# Nanobody substitutions at the surface of a bacterial GIY-YIG domain

The nanobody studied here covers a strand of a bacterial GIY-YIG domain-containing protein, along with parts of the nearby helices and loops. This surface mixes hydrophobic and charged side chains with exposed backbone. All structures and outcomes described here are model predictions, and none comes from an experiment.

Target sequence: MRVGITVYVLRSKLTGKRYVGITNDLPRRLREHQSKASKAGQLLGEFEVLRQEHFASHEAARSREKFLKSGQGRKWLDEQYGTGPARGG

Starting nanobody: QVKLEESGGGSVQAGGSLRLSCAASGHTSGLPTIGWFRQVPGKEREGVARITTGIDLKWYADSVRDRFTISQDNAKNTVYLQMNSLKLEDTAIYYCTLQELFTPPGRPPEYVWGQGTQVTVSS

Folding the sequences together gives this model.
């Protein structure tokens, strides 16, 4: 099995704040957040998964992660997910 | 192609229960999020409940919390919405949805939508 790299975006139900992460094992990482085994999970509380993007290389994934954490990336995320759980169709 | 097969709607009196089912097929990998939106004619769609499968991560709208329960049966690739203590305001068309597993970078989020199931609660 090829191991891919996932860049993912979460949103806290409690605060509405987003979290951008990168991992090669998304199920395990989300369980860590859910169980509060990570500082991000402790800060997020209850959360939803807004987005998952798959990459074949660490370099591409890391570049995307940096963009999403930047001011321009935050603006882009606001444009896509600016209110609570997904709306529309 | 992802396909969603919905069942379980109908009419009940207030205080009653219904169970909706959504069987998903054709998705490939990752952690799909499956759930329901509902729409009262003339109003915007609203999220009801969702589950990120594989890790049992659940979300509920405040209006249905403690009355509705979402669950999964991985052996059947099926998600269920148990709706208890139904109220008149729960009357709506309920759409099963699946969030696309991998969203290409830079593209807006997309949902796969079922055909919709009428739920009618009467006094």
């Amino acid at each position: 099995m090829r191991v891919g790299i996932t860049v993912y975006v979460l949103r806290s139900k409690l605060t509405g704040k987003r979290y951008v992460g990168i991992t090669n094992d998304l199920p395990r990482r989300l369980r860590e957040h859910q169980s509060k085994a990570s500082k991000a999970g402790q800060l997020l509380g209850e959360f939803e998964v807004l987005r998952q993007e798959h990459f074949a290389s660490h370099e591409a994934a890391r570049s995307r992660e940096k963009f999403l954490k930047s001011g321009q990336g935050r603006k882009w995320l606001d444009e896509q997910y600016g209110t609570g759980p997904a709306r529309g169709g | 192609q992802v396909k969603l097969e919905e069942s379980g709607g109908g009419s009940v009196q207030a205080g009653g229960s219904l169970r909706l089912s959504c069987a998903a097929s054709g998705h490939t990998s990752g952690l799909p999020t499956i759930g329901w939106f509902r729409q009262v004619p003339g109003k915007e769609r609203e999220g009801v409940a969702r589950i990120t499968t594989g890790i049992d991560l659940k979300w509920y709208a405040d209006s249905v919390r403690d009355r509705f329960t979402i669950s999964q049966d991985n052996a059947k690739n099926t998600v269920y919405l148990q709706m208890n203590s139904l109220k008149l305001e729960d009357t709506a068309i309920y759409y099963c949805t699946l969030q696309e597993l991998f969203t290409p970078p830079g593209r807006p989020p997309e949902y796969v939508w079922g055909q919709g199931t009428q739920v009618t609660v009467s006094s």

Numbering is sequential along each chain and follows no antibody scheme. Initially, CDR1 lies against the target's Leu26 and Pro27, CDR2 spans its Pro27–Gln34 helix and the region around Phe47, and CDR3 follows its Leu50–Phe55 strand. Every substitution is made in the nanobody and compared with the current lead, which begins as the starting design.

## Trial 1: Ile55 to Val, Trp59 to Leu, Thr103 to Val

Together, these substitutions are predicted to boost binding, and all are carried forward. In CDR2, Trp59 rests only against the target's Lys13, whereas leucine reaches its Glu46, Phe47 and Glu48, suggesting a closer fit. Val55 keeps the target's Pro27 but gives up Leu30 and Arg31. In CDR3, Val103 preserves threonine's contact with target Arg51 and its backbone hydrogen bond to Gln52. The individual contributions are not separated here.

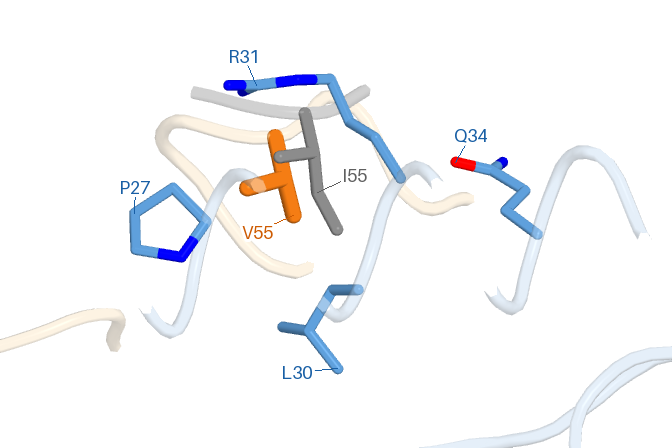
Ile55 to Val beside target Pro27, Leu30, Arg31 and Gln34, with the old side chain gray, the new one orange and target residues blue. Dashes in these pictures mark polar contacts in a single prediction; the discussion ignores those that don't recur across predictions.

## Trial 2: Leu57 to Ile

Predicted affinity is about the same, and Leu57 stays. Both isomers let this CDR2 position touch the target's Phe47, but isoleucine trades its Gln34 for Leu30. The patch appears to accept either hydrophobic shape.

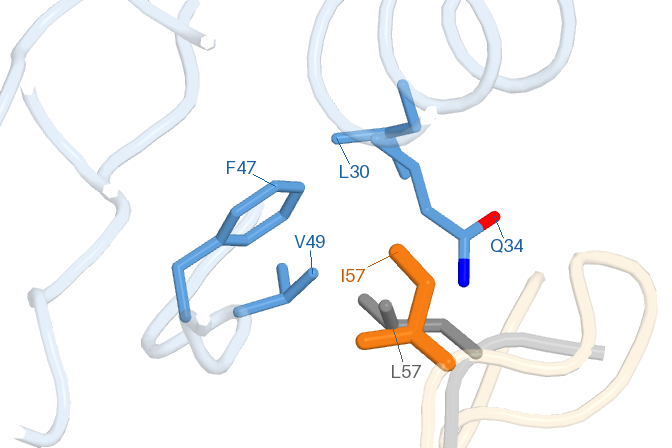
Leu57 to Ile near target Leu30, Gln34, Phe47 and Val49.

## Trial 3: Pro109 to Arg

The variant is predicted to bind far worse and is dropped. Pro109 in CDR3 sits against the target's Gln80 and Tyr81, while the arginine variant cannot be placed reliably. Replacing a compact, rigid ring with a long, charged chain may both spoil that fit and loosen the loop.

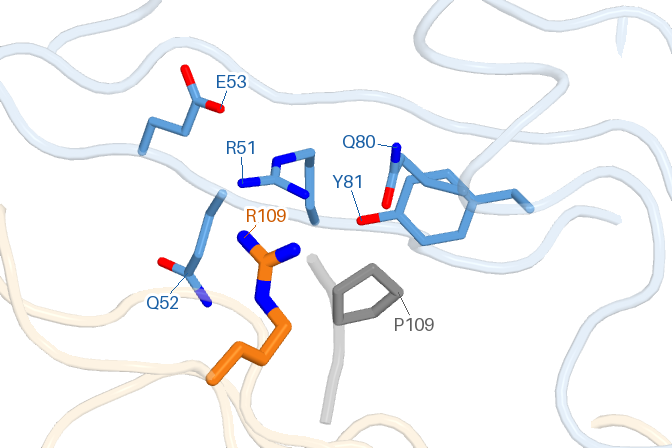
Pro109 to Arg, overlaid on the lead's pose near target Arg51, Gln80 and Tyr81.

## Trial 4: Phe102 to Leu, Arg107 to Glu

This CDR3 pair is computed to be favorable and joins the current lead. Leu102 retains phenylalanine's contacts with the target's Gln52 and His54 and adds Glu53. Position 107 still hydrogen-bonds to target Arg51 through its backbone. Glutamate may suit that positive neighbor better than arginine does, although no salt bridge appears and either substitution could account for the gain.

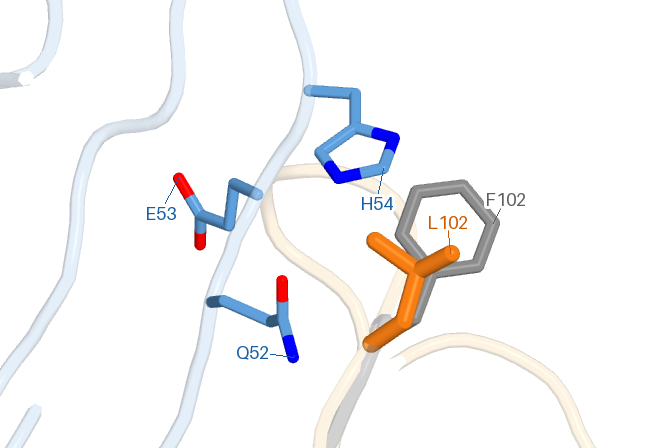
Phe102 to Leu beside target Gln52, Glu53 and His54.

## Trial 5: Asp56 to Gly, Leu59 to Trp

Predicted affinity is much lower, so neither is kept. Tryptophan retains the target's Lys13 but loses leucine's contacts with Glu46, Phe47 and Glu48. Position 56 only grazes target Gln34 in either form, though glycine could make CDR2 more flexible. A new contact between nanobody Leu101 and target Gln52 does not compensate.

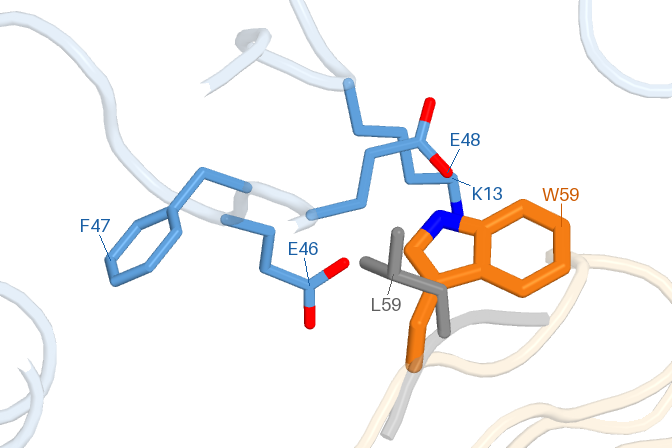
Leu59 to Trp near target Lys13, Glu46, Phe47 and Glu48.

## Trial 6: Leu102 to Ala

This truncation is predicted to diminish binding sharply and is discarded. Leu102 covers the target's Gln52, Glu53 and His54, and with alanine the model finds no dependable arrangement. A methyl group is probably too short to cover this stretch of strand.

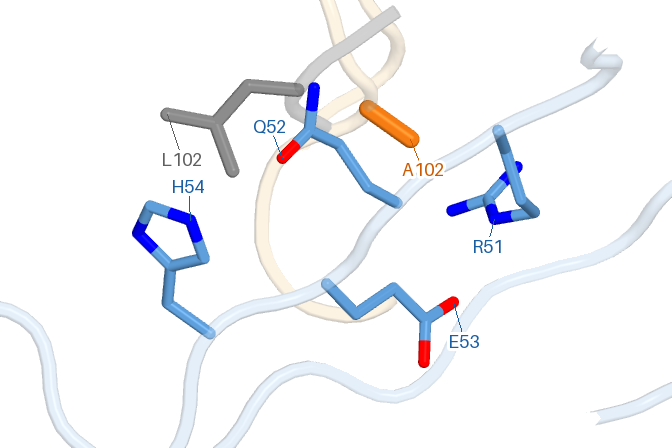
Leu102 to Ala, overlaid on the lead's pose beside target Arg51 through His54.

## Trial 7: Arg50 to Ile, Leu101 to Val, Gly106 to Val

The combination is computed to be highly unfavorable, and the current lead stands. In the lead, Arg50 of CDR2 forms a salt bridge with target Glu48. Leu101 of CDR3 touches target Val49 and pairs its backbone with Gln52, while Gly106 skims the target's Arg51, Glu53, Arg64 and Trp76. The variant's placement is uncertain. Lost charge, shorter reach at 101 and crowding at 106 are all plausible causes.

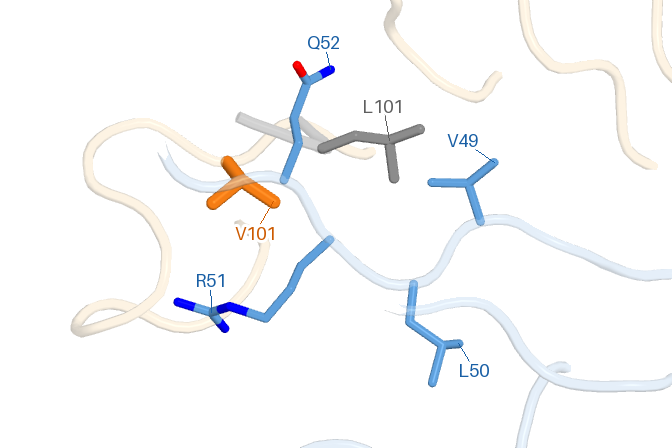
Leu101 to Val, overlaid on the lead's pose beside target Val49 through Gln52.

## Trial 8: Tyr111 to Phe

Predicted affinity falls steeply, and tyrosine is retained. Tyr111 in CDR3 has no consistent target contact in this lead, yet removing its hydroxyl leaves the complex without a reliable model. The contacts do not explain the result.

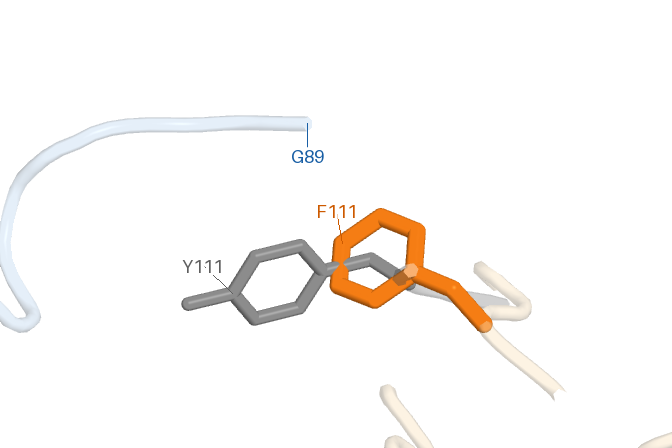
Tyr111 to Phe, overlaid on the lead's pose near target Gly89.

## Trial 9: Leu101 to Gln

On its own, this substitution is predicted to diminish binding greatly, and it is not adopted. Leucine lies against the target's Val49, beside its own backbone bond to Gln52, and the glutamine variant has no well-defined binding position. A polar amide is probably a poor partner for valine.

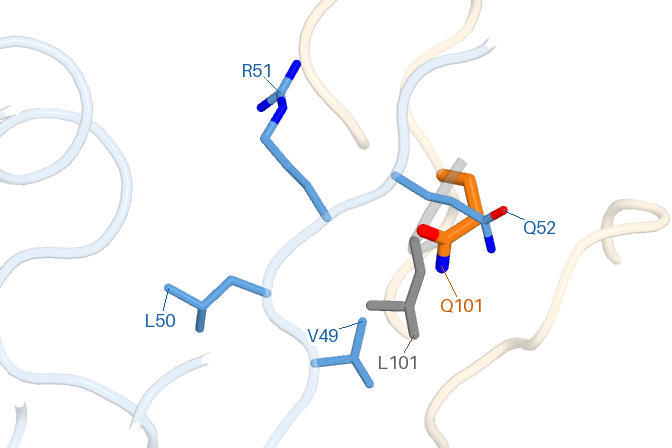
Leu101 to Gln, overlaid on the lead's pose beside target Val49 through Gln52.

## Trial 10: Pro32 to Ile

The variant is predicted to bind better and becomes the current lead. Neither residue at this CDR1 position touches the target consistently, so direct contacts offer no explanation. Releasing proline's backbone constraint or improving packing within the nanobody might help indirectly.

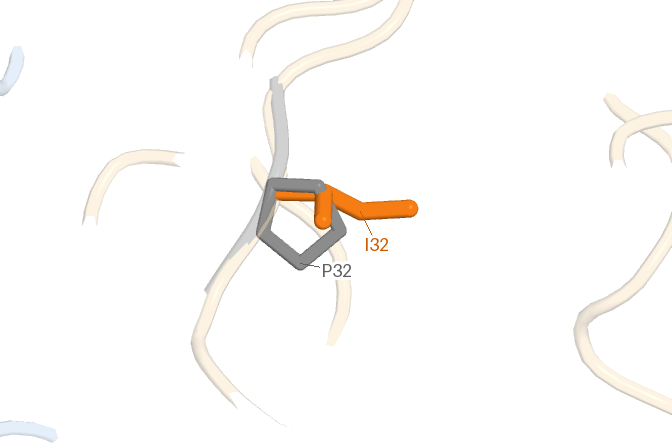
Pro32 to Ile, with no target residue close enough to be drawn.

## Trial 11: Arg50 to Tyr, Val103 to Thr

Predicted affinity is far lower, and both are set aside. Arg50 now hydrogen-bonds to the backbone of target Gly88 as well as pairing with Glu48, while Val103 engages the target's Arg51 and Gln52. The variant cannot be positioned with confidence. Threonine made the same contacts as valine in the starting design, so losing arginine's charge is the likelier cause, though it is not tested alone.

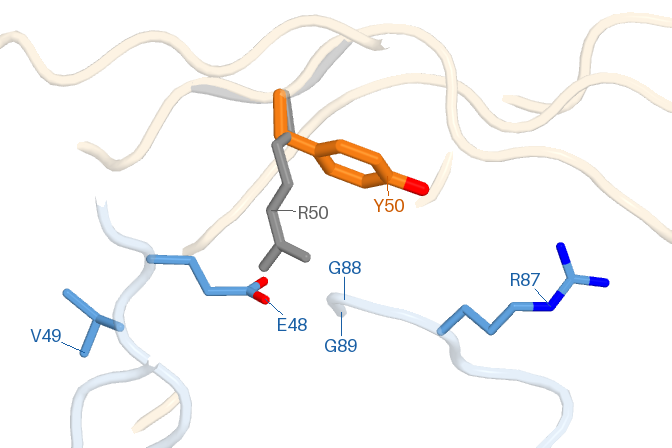
Arg50 to Tyr, overlaid on the lead's pose near target Glu48, Val49, Arg87 and Gly88.

## Trial 12: Leu57 to Ile

Repeated with Ile32 in place, this substitution is computed to be neutral and is not retained. Isoleucine again keeps the target's Phe47 and exchanges Gln34 for Leu30, which suggests that the two arrangements are of similar value.

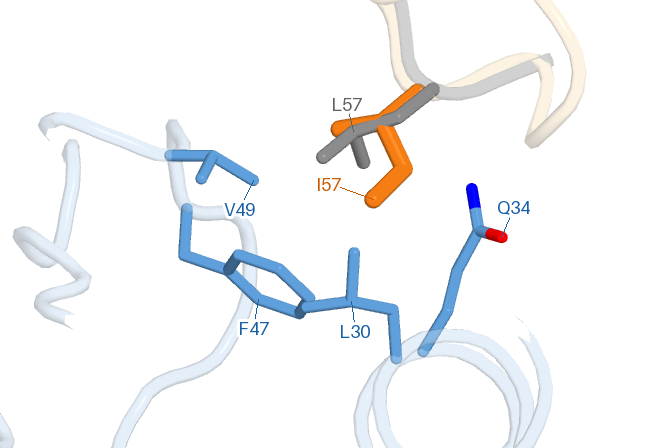
Leu57 to Ile among target Leu30, Gln34, Phe47 and Val49.

## Trial 13: Asp56 to Glu, Pro105 to Arg, Gly106 to Ala

These substitutions are jointly computed to be unfavorable and are dropped. In CDR3, Pro105 lies against the target's Glu53 and Phe55, whereas arginine leans on its Arg64 and hydrogen-bonds to it through the backbone, bringing like charges together. Ala106 only brushes target Trp76. In CDR2, Glu56 gains a backbone hydrogen bond to target Gln34, but Val55 loses the contact it has in this lead with target Leu30. The lost packing may outweigh the new bonds.

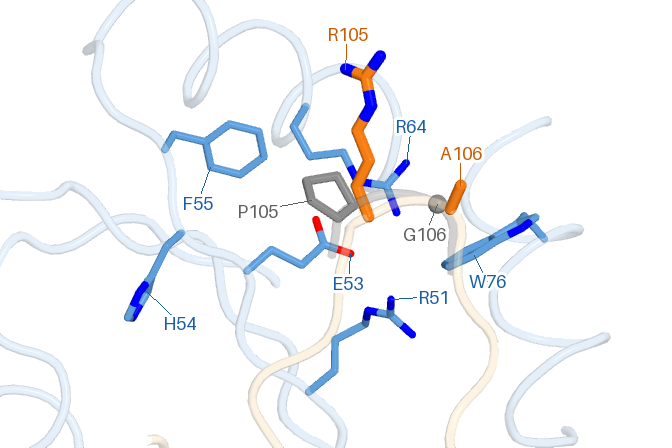
Pro105 to Arg and Gly106 to Ala near target Glu53, Phe55, Arg64 and Trp76.

## Trial 14: Leu59 to Thr, Pro109 to Ile

The pair is predicted to diminish binding severely, leaving the current lead unchanged. Leu59 spans the target's Lys13 and Glu46–Glu48, and Pro109 meets its Gln80 and Tyr81. No trustworthy geometry emerges for the variant. Threonine may be too short and polar, and isoleucine lacks proline's rigidity, but their effects cannot be separated.

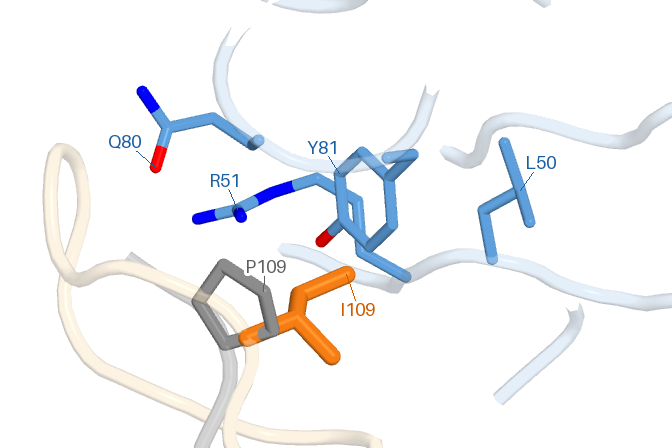
Pro109 to Ile, overlaid on the lead's pose near target Leu50, Arg51, Gln80 and Tyr81.

## Trial 15: Leu59 to Trp

With this reversion alone, predicted affinity is lower, so leucine stays. Tryptophan again touches only the target's Lys13 and loses Glu46, Phe47 and Glu48, probably because its broad ring cannot settle where leucine does. This isolates a preference for Leu59 and suggests that it contributes to the gain in trial 1.

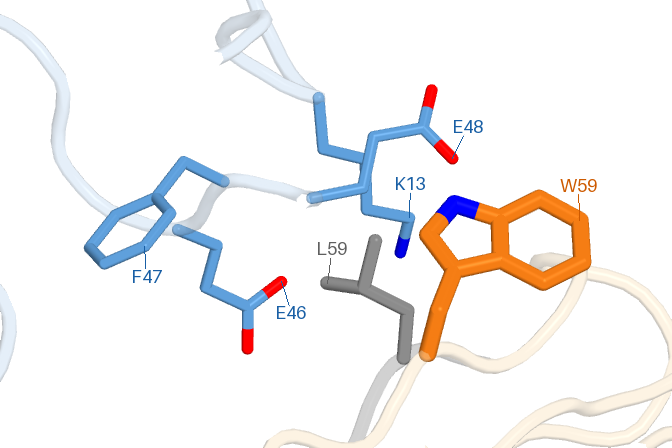
Leu59 to Trp beside target Lys13, Glu46, Phe47 and Glu48.

## Trial 16: Val55 to Trp, Gly106 to Glu

This variant is predicted to bind much worse and is discarded. Val55 fits against the target's Pro27 and Leu30, and Gly106 lies near its Arg51, Glu53, Arg64 and Trp76. The new complex has no reliable geometry. Both substitutions add considerable bulk, so crowding at either site is possible.

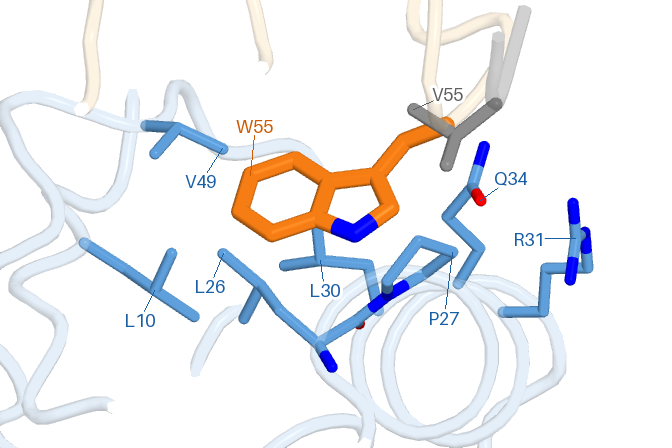
Val55 to Trp, overlaid on the lead's pose near target Leu26, Pro27, Leu30 and Arg31.

## Trial 17: Leu59 to Phe, Leu102 to Asn

Computed affinity declines, and both leucines remain. Phe59 keeps the target's Lys13, Phe47 and Glu48 but loses Glu46. Asn102 holds on to target Gln52 while giving up Glu53 and His54. Each replacement covers less of the target, and either loss could explain the decline.

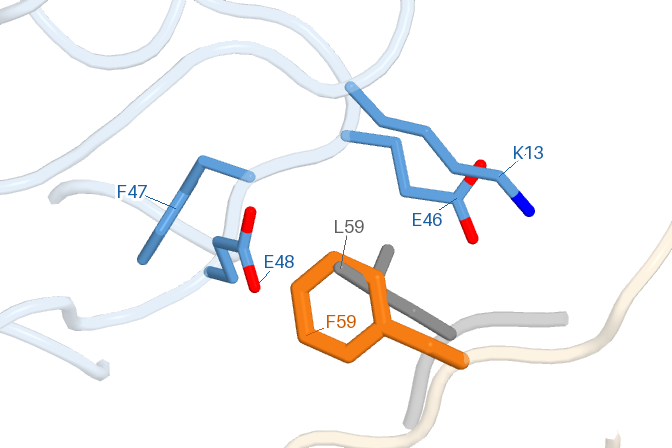
Leu59 to Phe near target Lys13, Glu46, Phe47 and Glu48.

## Trial 18: Asp56 to Gln, Leu101 to Gln, Pro109 to Leu

The set is computed to be strongly unfavorable and is not carried forward. Gln56, like aspartate, only grazes target Gln34. Leu109 keeps the target's Tyr81 but loses Gln80. Gln101 preserves the contact with target Val49 and the backbone bond to Gln52, and it also rests against Gln52. Given trial 9, its polarity may still be costly even with those contacts intact.

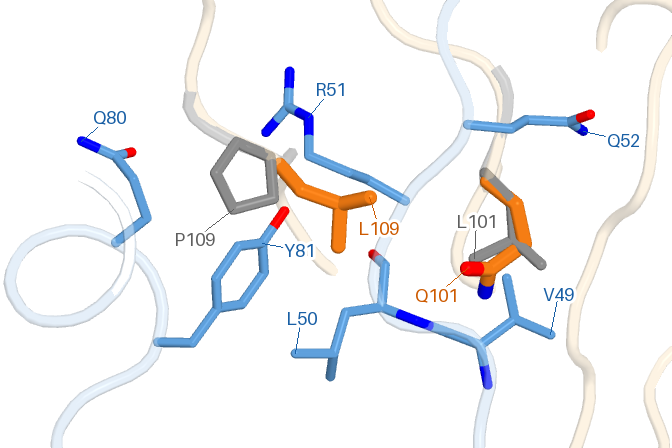
Leu101 to Gln and Pro109 to Leu near target Val49, Gln52, Gln80 and Tyr81.

## Trial 19: Leu31 to Tyr, Leu59 to Gln, Gly106 to Ala

Predicted affinity drops markedly, and the current lead is kept. In the lead, Leu31 of CDR1 touches target Leu26, Leu59 covers the target's Lys13 and Glu46–Glu48, and Gly106 lightly contacts the region around its Trp76. The variant's position is unresolved. Polarity at 59 or added bulk at 31 or 106 could be responsible.

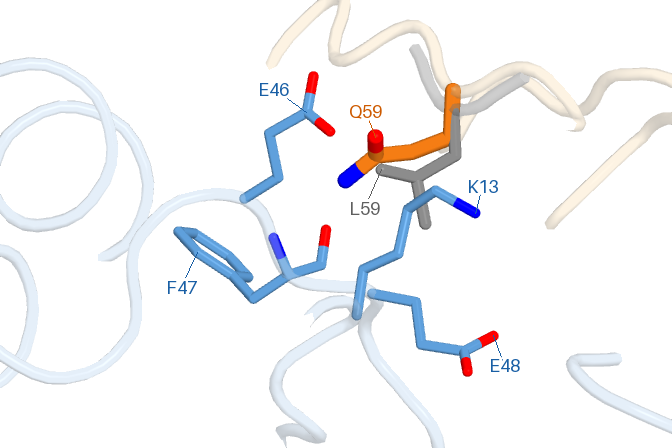
Leu59 to Gln, overlaid on the lead's pose near target Lys13, Glu46, Phe47 and Glu48.

## The resulting design

The best design is the lead from trial 10, carrying Pro32 to Ile, Ile55 to Val, Trp59 to Leu, Phe102 to Leu, Thr103 to Val and Arg107 to Glu. It is predicted to bind far better than the starting nanobody, and its interface is modelled with confidence.

Final nanobody: QVKLEESGGGSVQAGGSLRLSCAASGHTSGLITIGWFRQVPGKEREGVARITTGVDLKLYADSVRDRFTISQDNAKNTVYLQMNSLKLEDTAIYYCTLQELLVPPGEPPEYVWGQGTQVTVSS

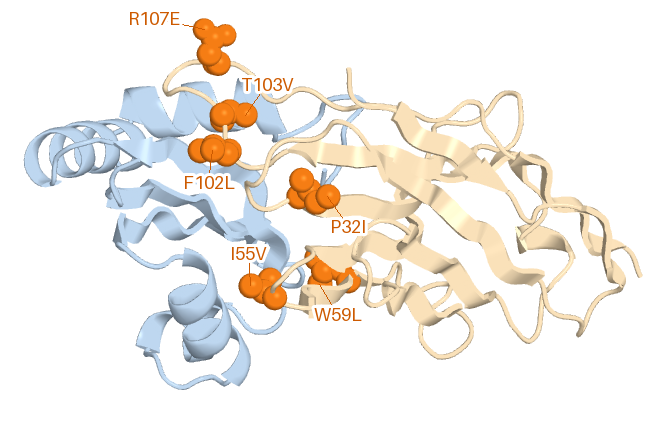
The whole final complex, with the target pale blue, the nanobody pale orange and side chains that differ from the start as orange spheres.

## What the target wants from a binder

Along the target's strand, the predictions favor a CDR3 that pairs its backbone with Gln52 and presents medium-sized hydrophobic side chains. Nanobody Leu101 covers target Val49, and Leu102 covers Gln52–His54. Val103 and Glu107 suit the surroundings of target Arg51, although neither is tested alone. The nanobody's Pro105 and Pro109 fit against the target's Glu53 and Phe55 and its Gln80 and Tyr81, respectively.

In CDR2, the predictions favor Leu59 against the target's Lys13 and Glu46–Glu48, leucine or isoleucine at 57 against its Phe47, and a compact hydrophobic residue at 55 against its Pro27. Positive charge complements the acidic patch, with nanobody Arg50 pairing with target Glu48 and framework Arg65 with Glu46. Ile32 and Tyr111 are also preferred for unclear reasons, although Tyr111 does touch target Ala86 in the final model.

The clearest nanobody substitutions to avoid, each computed to be unfavorable alone, are tryptophan at 59, glutamine at 101, alanine at 102, arginine at 109 and phenylalanine at 111. Replacing Arg50 or Pro105, or enlarging Val55 or Gly106, is also disfavored by the predictions, though that evidence comes only from combined substitutions.